# A nanobody against Chryseobacterium D-lactate dehydrogenase

The surface under review on D-lactate dehydrogenase from Chryseobacterium consists of a strand, the loop that follows it and the neighboring helices. It mixes hydrophobic side chains with lysines, acidic residues and other polar groups.

Target sequence: MKVIIYNINQEDKKLLALANRKKHKITIITSPLDETTVYFADSKDVVILTDHISPEIIELLSSLNIKYLLFDSDELSPAETSLIKNKGFTFIQIKNSDQKPKAFQIIDILDEWEKSDKDHSERK

Starting nanobody (VHH): DVQLVESGGGLVHPGGSLRLSCAASGRTFSINVVGWFRQAPGKDREFVAAIYWFGGSTYYADSVQGRFTISRDNDKNSVYLQMNSLKPEDTAVYYCAAVTFSSSSRKPEDYDYWGRGTQVTVSS

Backbone model:
Amino acid sequence: MKVIIYNINQEDKKLLALANRKKHKITIITSPLDETTVYFADSKDVVILTDHISPEIIELLSSLNIKYLLFDSDELSPAETSLIKNKGFTFIQIKNSDQKPKAFQIIDILDEWEKSDKDHSERK
Amino acid sequence: DVQLVESGGGLVHPGGSLRLSCAASGRTFSINVVGWFRQAPGKDREFVAAIYWFGGSTYYADSVQGRFTISRDNDKNSVYLQMNSLKPEDTAVYYCAAVTFSSSSRKPEDYDYWGRGTQVTVSS
């Protein structure tokens, strides 16, 4: 899948590269997601966020061909969550786990979404 | 939309064991959390256990901690509740439920999809 991630720290970047093993095309933007960086997500399948997202940015993302949102944060309000749902995104929030590092959780989610896309396309 | 079907309920003596299954189908790639709830006659539906679909973090009600184990089989899109050391007060209809929209609540109103329930009876 074509993936873009914003505002990732250096340790998580290294862990993600190890877990990914060149499987997904991951573009890393070291800056936050805002109105000046949002259009780097154009033509991506997945946007990964490590911080709060404004309603304005959710609206801008909905104007792109983004299907999946992945949040490494617990800070979504009910209003933000409802907006994401109403725009038709599929989204998952990552939780901290002693059993599995976040980087490997991210790859498991990307693998599941890729499998679902292939199954949907092949049903025809 | 997600469909959930529970199975494995029945009658068991105190101290016995049962394994409940919850089979998920439909848009399973959108599941954040799967939980088990139970409702005894004349009581409110109460939280039993939850598992994060990815990452595998688990949470339990105090009344079942150490006796019940929730687990997931990703290959079969199934969640299991292993119930050991069953007590008469565990008698209830057990419901499987899924959150596709938020991962932050143990309240029934935060769950988007529900199964029909399976009866568990613990009696001499």
């Amino acid at each position: 899948m074509k993936v873009i991630i914003y505002n990732i720290n250096q340790e998580d970047k290294k862990l993600l590269a190890l877990a990914n093993r060149k499987k997904h095309k991951i573009t890393i933007i070291t800056s936050p997601l805002d109105e000046t960086t949002v259009y780097f997500a154009d033509s991506k399948d997945v946007v990964i966020l490590t911080d709060h997202i404004s309603p304005e940015i959710i609206e801008l993302l909905s104007s792109l061909n983004i299907k999946y949102l992945l949040f490494d944060s617990d800070e979504l309000s009910p209003a933000e969550t409802s907006l994401i749902k109403n725009k038709g995104f599929t989204f998952i929030q990552i939780k901290n786990s002693d059993q599995k590092p976040k980087a490997f959780q991210i790859i498991d989610i990307l693998d599941e979404w890729e499998k679902s896309d292939k199954d949907h396309s092949e049903r025809k | 939309d997600v469909q959930l079907v529970e199975s494995g309920g029945g009658l068991v003596h105190p101290g016995g064991s049962l394994r409940l299954s919850c089979a998920a189908s439909g848009r399973t790639f959108s599941i954040n959390v799967v939980g088990w709830f139970r409702q005894a006659p004349g009581k409110d539906r109460e939280f039993v256990a939850a598992i994060y679909w990815f990452g595998g973090s688990t949470y339990y009600a105090d009344s079942v901690q150490g006796r019940f184990t929730i687990s997931r089989d990703n290959d079969k899109n199934s969640v299991y509740l292993q119930m050991n050391s069953l007590k008469p007060e565990d008698t209830a209809v057990y419901y499987c439920a899924a959150v596709t929209f938020s991962s932050s609540s143990r309240k029934p109103e935060d769950y988007d999809y529900w199964g029909r329930g399976t009866q568990v009876t613990v009696s001499s």

Nothing here has been assayed: all structures and effects on binding are computed. Numbering is sequential along each chain, with no antibody scheme applied. Each trial modifies the best design so far, called the parent. The starting design has no reliably modelled pose, so its contacts cannot be assigned.

## Trial 1: I31T

With I31T, the predicted interface is worse than the parent's. This CDR1 substitution makes a branched side chain smaller and more polar, but neither design is placed well enough to explain the loss.

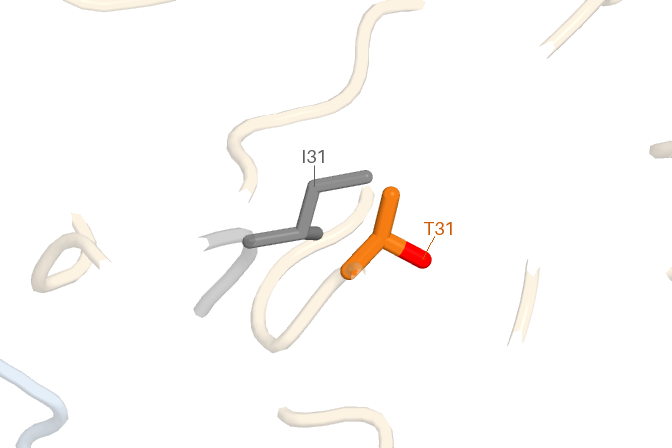
I31T, with the old side chain gray and the new one orange; target residues, blue in close-ups, are too distant to appear here. Throughout, dashed lines are the polar contacts of just the one model drawn; the text goes by what most predictions agree on, which may be fewer bonds.

## Trial 2: S103G

Predicted binding deteriorates after S103G. Glycine removes a hydroxyl from CDR3 and frees its backbone, though the pose remains too uncertain to tie either change to a contact.

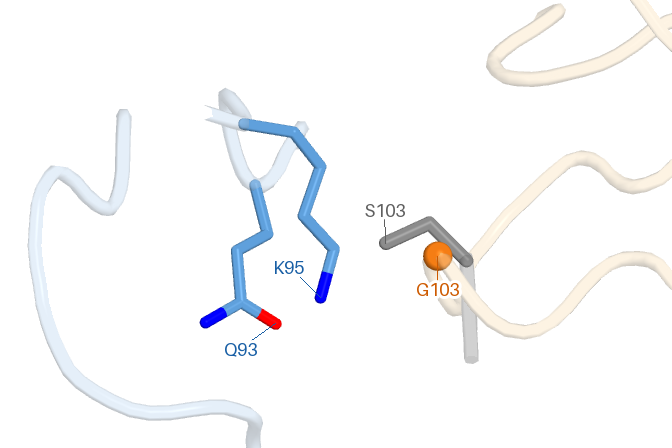
S103G with target Gln93 and Lys95.

## Trial 3: N32S

With N32S present, the binder's hold is expected to loosen. A CDR1 amide becomes a hydroxyl with less reach, and no dependable contacts show what is lost.

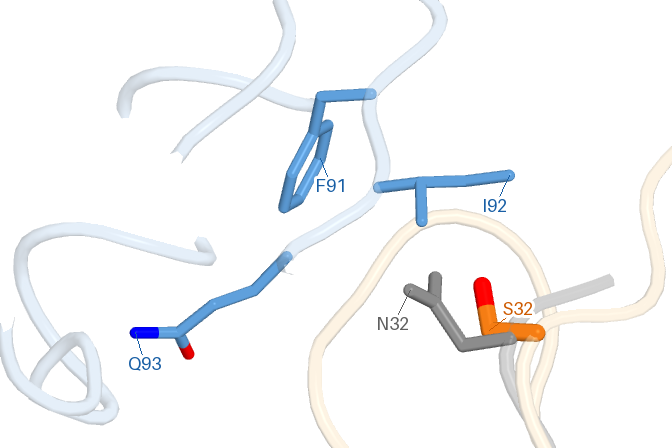
N32S with target Phe91, Ile92 and Gln93.

## Trial 4: F29Q

F29Q is computed to be unfavorable. Trading a ring for a flexible amide may cost CDR1 useful hydrophobic surface, an inference from chemistry alone while the pose is unsettled.

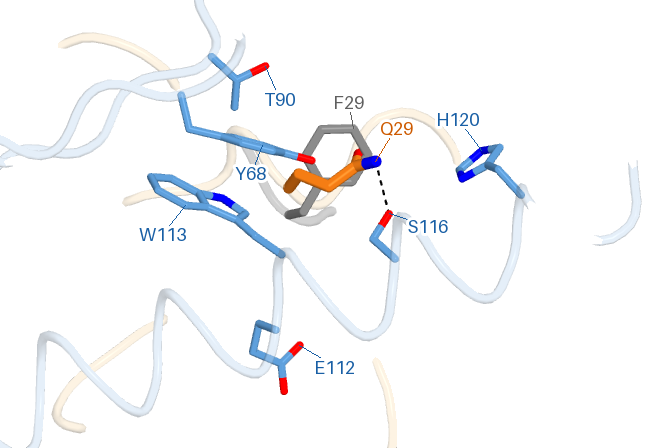
F29Q with target residues including Thr90, Trp113 and Ser116.

## Trial 5: G56P

The modelled interface with G56P is worse than the parent's. Proline restricts the CDR2 backbone and removes an amide hydrogen, which the loop may not tolerate. The binder's placement remains uncertain.

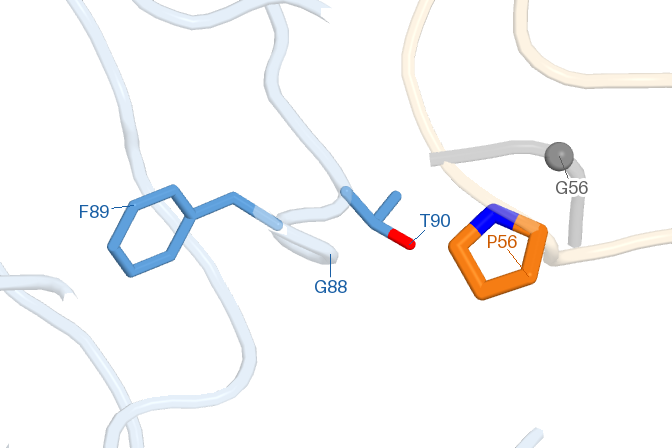
G56P, with the old binder laid onto the new pose, beside target Gly88, Phe89 and Thr90.

## Trial 6: S57A

Predicted binding remains comparable after S57A, and the parent is kept. This CDR2 hydroxyl seems to contribute little here, though there is no trustworthy pose to check.

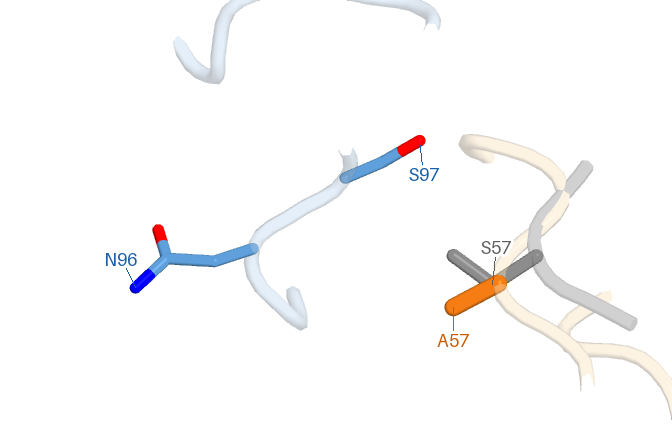
S57A with target Asn96 and Ser97.

## Trial 7: F101D

Given F101D, the hold on the target is predicted to weaken. A large hydrophobic residue in CDR3 becomes a short, charged one, and the unresolved pose leaves the cause open.

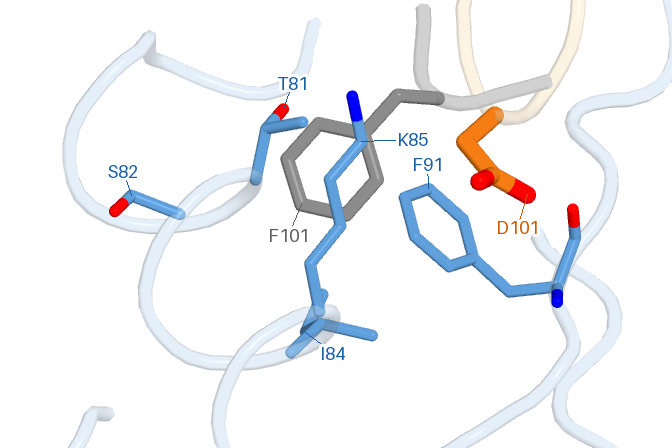
F101D with target residues including Thr81, Lys85 and Phe91.

## Trial 8: S30G/Y52R

S30G/Y52R is modelled as unfavorable. CDR1 gains flexibility while CDR2 exchanges an aromatic ring for a positive charge. Neither substitution is tested alone, and no reliable contacts separate their effects.

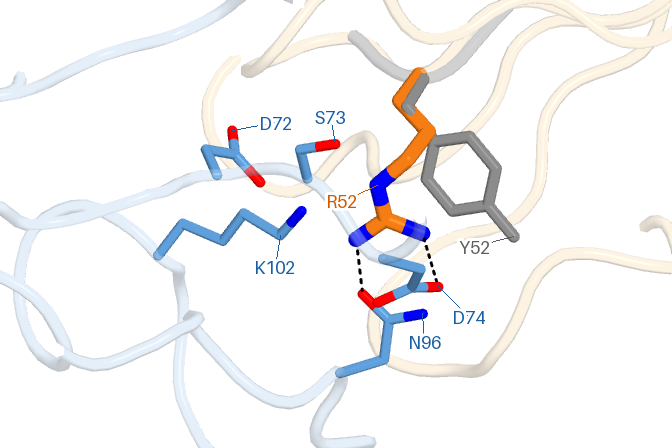
Y52R, with the old binder laid onto the new pose, near target residues including Asp72, Asp74 and Asn96.

## Trial 9: S30G/G55Y

The computed interface for S30G/G55Y is worse than the parent's. The same CDR1 glycine now accompanies a bulky ring in CDR2, again without a credible pose. Either could be responsible, and the starting design remains the parent.

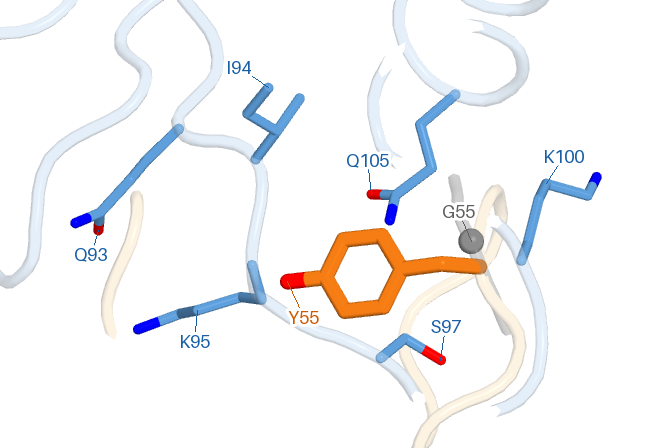
G55Y with target residues including Lys95, Ser97, Lys100 and Gln105.

## Trial 10: F29Y/S57D

Predicted binding improves after F29Y/S57D, and both substitutions are carried forward. The binder now has a pose clear enough to interpret. In CDR1, Tyr29 rests against target Thr90, Trp113 and Ser116, and its backbone hydrogen-bonds to Trp113. Unlike the earlier glutamine, tyrosine preserves a ring, which plausibly suits this patch between strand and helix.

In CDR2, Asp57 lies against target Ser97 and hydrogen-bonds to it and to the backbone of target Asp98, at the price of bringing two negative charges close. This trial alone cannot divide the credit between the substitutions.

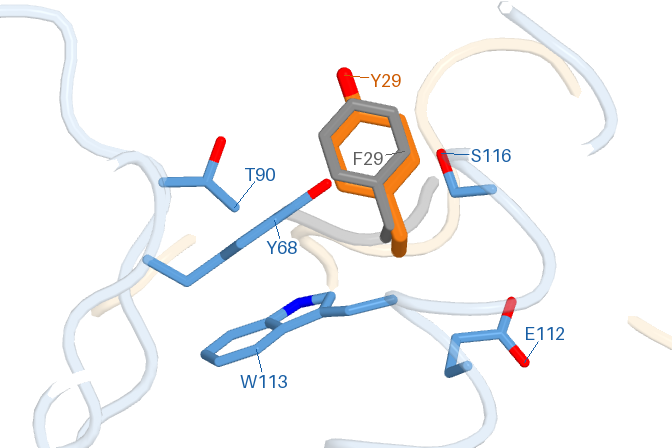
F29Y with target residues including Thr90, Trp113 and Ser116.

## Trial 11: G55A

With G55A, the binder's hold is expected to tighten, and this design becomes the parent. The backbone hydrogen bond from CDR2 Gly55 to target Ser97 gives way to alanine packing against target Lys95, and binder Tyr59 gains a hydrogen bond to that lysine.

Binder Asp57 loses its bond to the target Asp98 backbone but also escapes the nearby like charge. Better packing around the lysine and reduced repulsion may both contribute.

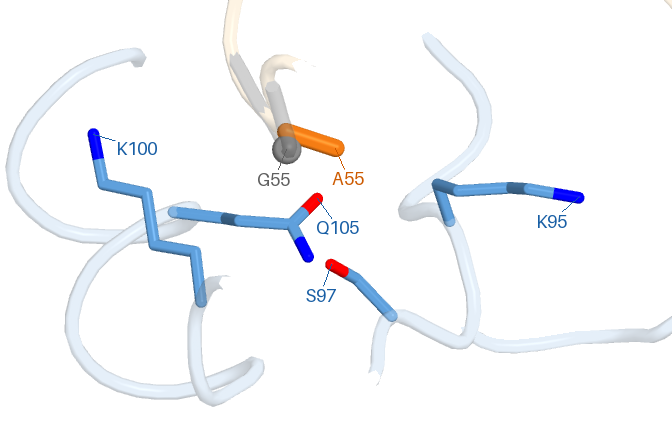
G55A with target Lys95, Ser97, Lys100 and Gln105.

## Trial 12: D57S

The reversion D57S is predicted to be unfavorable, so Asp57 stays. Serine hydrogen-bonds to the backbone of target Asn96 in place of aspartate's bond and packing with Ser97. Binder Tyr59 also loses its grip on target Lys95, and binder Phe101 shifts from target Leu76 to Lys85.

New hydrogen bonds, from binder Asn32 to the target Phe91 backbone and from the binder Ala55 backbone to target Ser97, apparently do not compensate. This isolates a benefit of aspartate in this parent, perhaps through positioning CDR2 along the target loop.

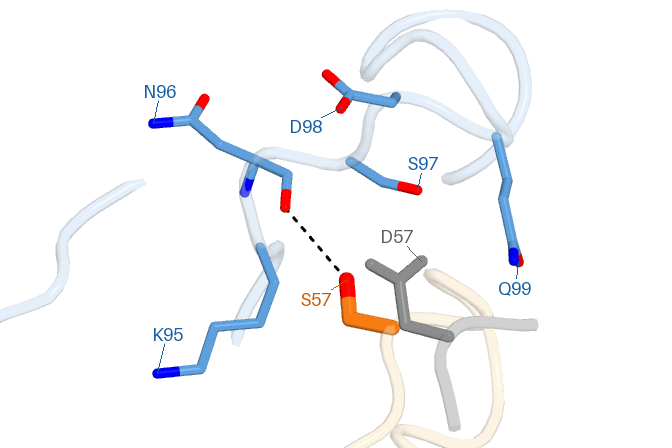
D57S with the target loop from Lys95 to Gln99.

## Trial 13: N32H

The predicted interface with N32H is far worse than the parent's. In CDR1, Asn32 sits against target Ile92 and hydrogen-bonds to the backbone of Gln93. Histidine keeps neither interaction and simply leans on Gln93. Since serine also fares worse in the starting design, asparagine probably has the particular length and geometry needed to meet the strand.

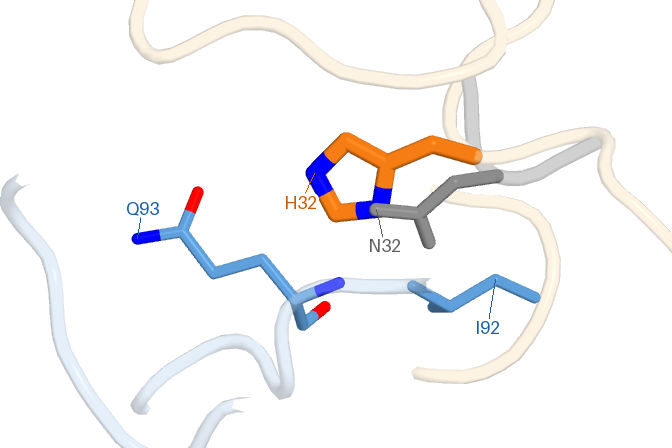
N32H with target Ile92 and Gln93.

## Trial 14: Y59H

Modelled binding stays comparable after Y59H, which is not adopted. Tyrosine at this CDR2 position packs and hydrogen-bonds with target Lys95, whereas histidine only grazes it. Binder Arg27 also loses a hydrogen bond to target Thr90, and binder Phe101 moves from target Leu76 to Lys85. The contacts do not readily explain the neutral result, which cautions against treating the Tyr59 bond as essential.

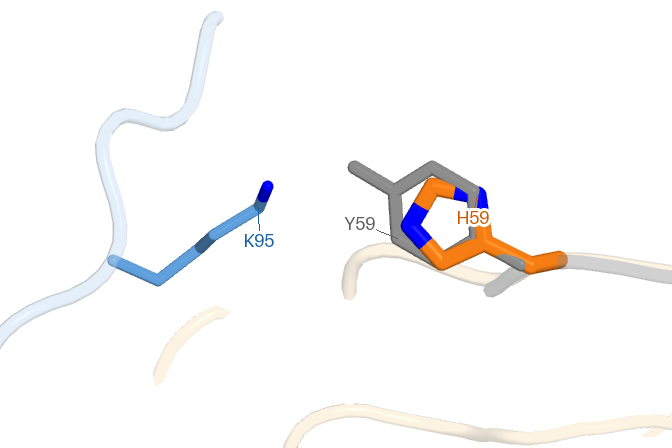
Y59H with target Lys95.

## Trial 15: Y52W

With Y52W in place, the binder's grip is expected to hold steady, and the parent is retained. Tryptophan preserves this CDR2 position's packing on target Lys95 and extends to Gln93. Binder Asn32 gains a hydrogen bond to the target Phe91 backbone, while binder Phe101 again trades target Leu76 for Lys85. Either ring seems sufficient, and the added contacts bring no clear predicted benefit.

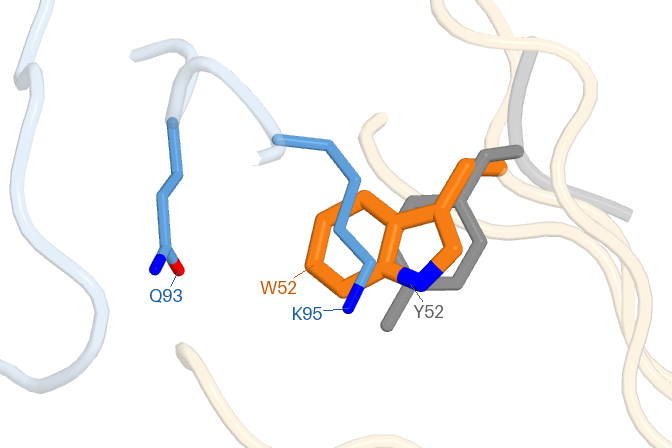
Y52W with target Gln93 and Lys95.

## Trial 16: F54R

F54R is computed to be unfavorable and is dropped. In CDR2, Phe54 nestles among target Ile92, Asp108, Ile109 and Glu112, with its backbone hydrogen-bonded to target Lys100. Arginine keeps the Ile109 contact and forms a salt bridge with Glu112, but loses the rest. Binder Phe101 also shifts from target Leu76 to Lys85.

Despite its acidic residues, this patch appears to favor a flat hydrophobic ring over a complementary charge.

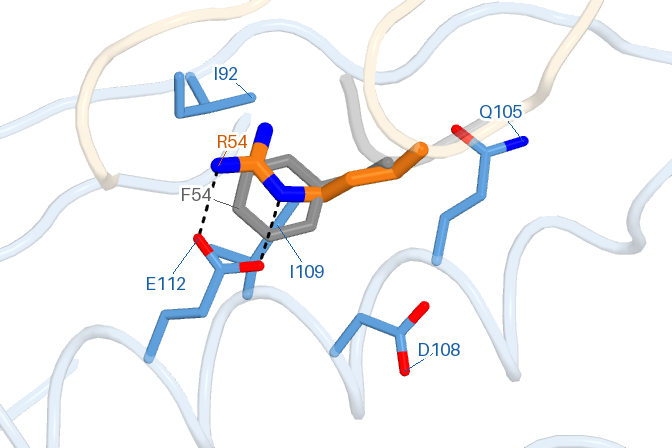
F54R with target Ile92, Gln105, Asp108, Ile109 and Glu112.

## Trial 17: F101G

The predicted interface with F101G is far better than the parent's, and the substitution is kept. In CDR3, Phe101 contacts target Leu76, Thr81, Phe91 and Gln93. Glycine gives up that packing and forms a backbone-to-backbone hydrogen bond with Gln93. Next to it, binder Thr100 gains hydrogen bonds to target Lys85 through both backbone and side chain.

Removing the ring plausibly lets CDR3 settle against the strand. Aspartate also removes it yet fares worse, so glycine's flexibility or lack of charge may matter, although the two trials have different parents.

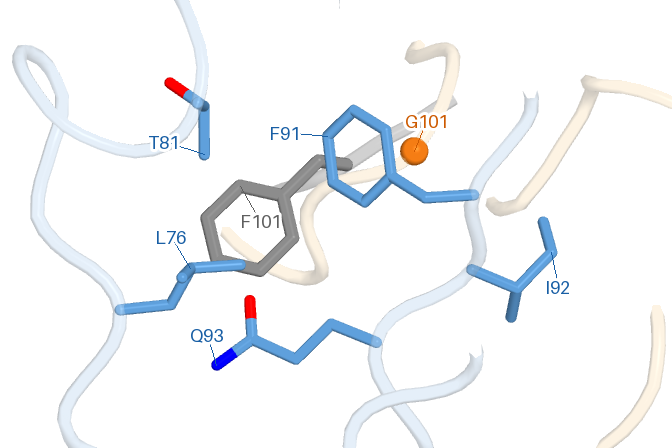
F101G with target Leu76, Thr81, Phe91, Ile92 and Gln93.

## The design with F29Y/G55A/S57D/F101G

The best design overall carries F29Y/G55A/S57D/F101G. Its predicted binding is far better than the starting design's, and its interface is modelled with confidence.

Final sequence: DVQLVESGGGLVHPGGSLRLSCAASGRTYSINVVGWFRQAPGKDREFVAAIYWFAGDTYYADSVQGRFTISRDNDKNSVYLQMNSLKPEDTAVYYCAAVTGSSSSRKPEDYDYWGRGTQVTVSS

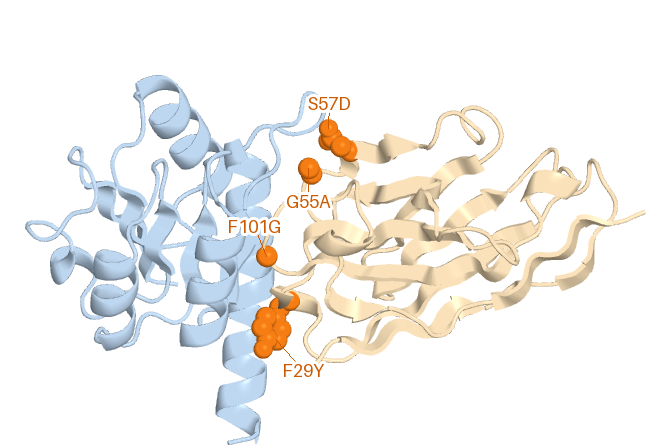
The whole final complex, with the target pale blue, the binder pale orange and side chains that differ from the start as orange spheres.

## What this target wants from a binder

Along the target strand, the predictions favor small residues that can reach its backbone. Binder Asn32 and Gly101 both hydrogen-bond to the main chain of target Gln93, and binder Ser103 also bonds to that residue. Nearby, target Lys85 takes hydrogen bonds from binder Thr100 and a salt bridge from binder Asp112, though neither binder position is varied.

Between strand and helix, the predictions favor aromatic rings: binder Tyr29 against target Thr90, Trp113, Ser116 and His120, and binder Phe54 against target Ile92 and Ile109. At the target loop, they favor a small alanine at binder position 55 beside Lys95 and aspartate at binder position 57 beside Ser97. Binder Tyr52 and Tyr59 also contact that lysine, and tolerate tryptophan and histidine respectively.

The predictions argue against histidine or serine at binder position 32, arginine at 54, a return to serine at 57, and phenylalanine or aspartate at 101. I31T, S103G, F29Q, G56P and both S30G pairs are also disfavored, but only in a background whose pose is uncertain.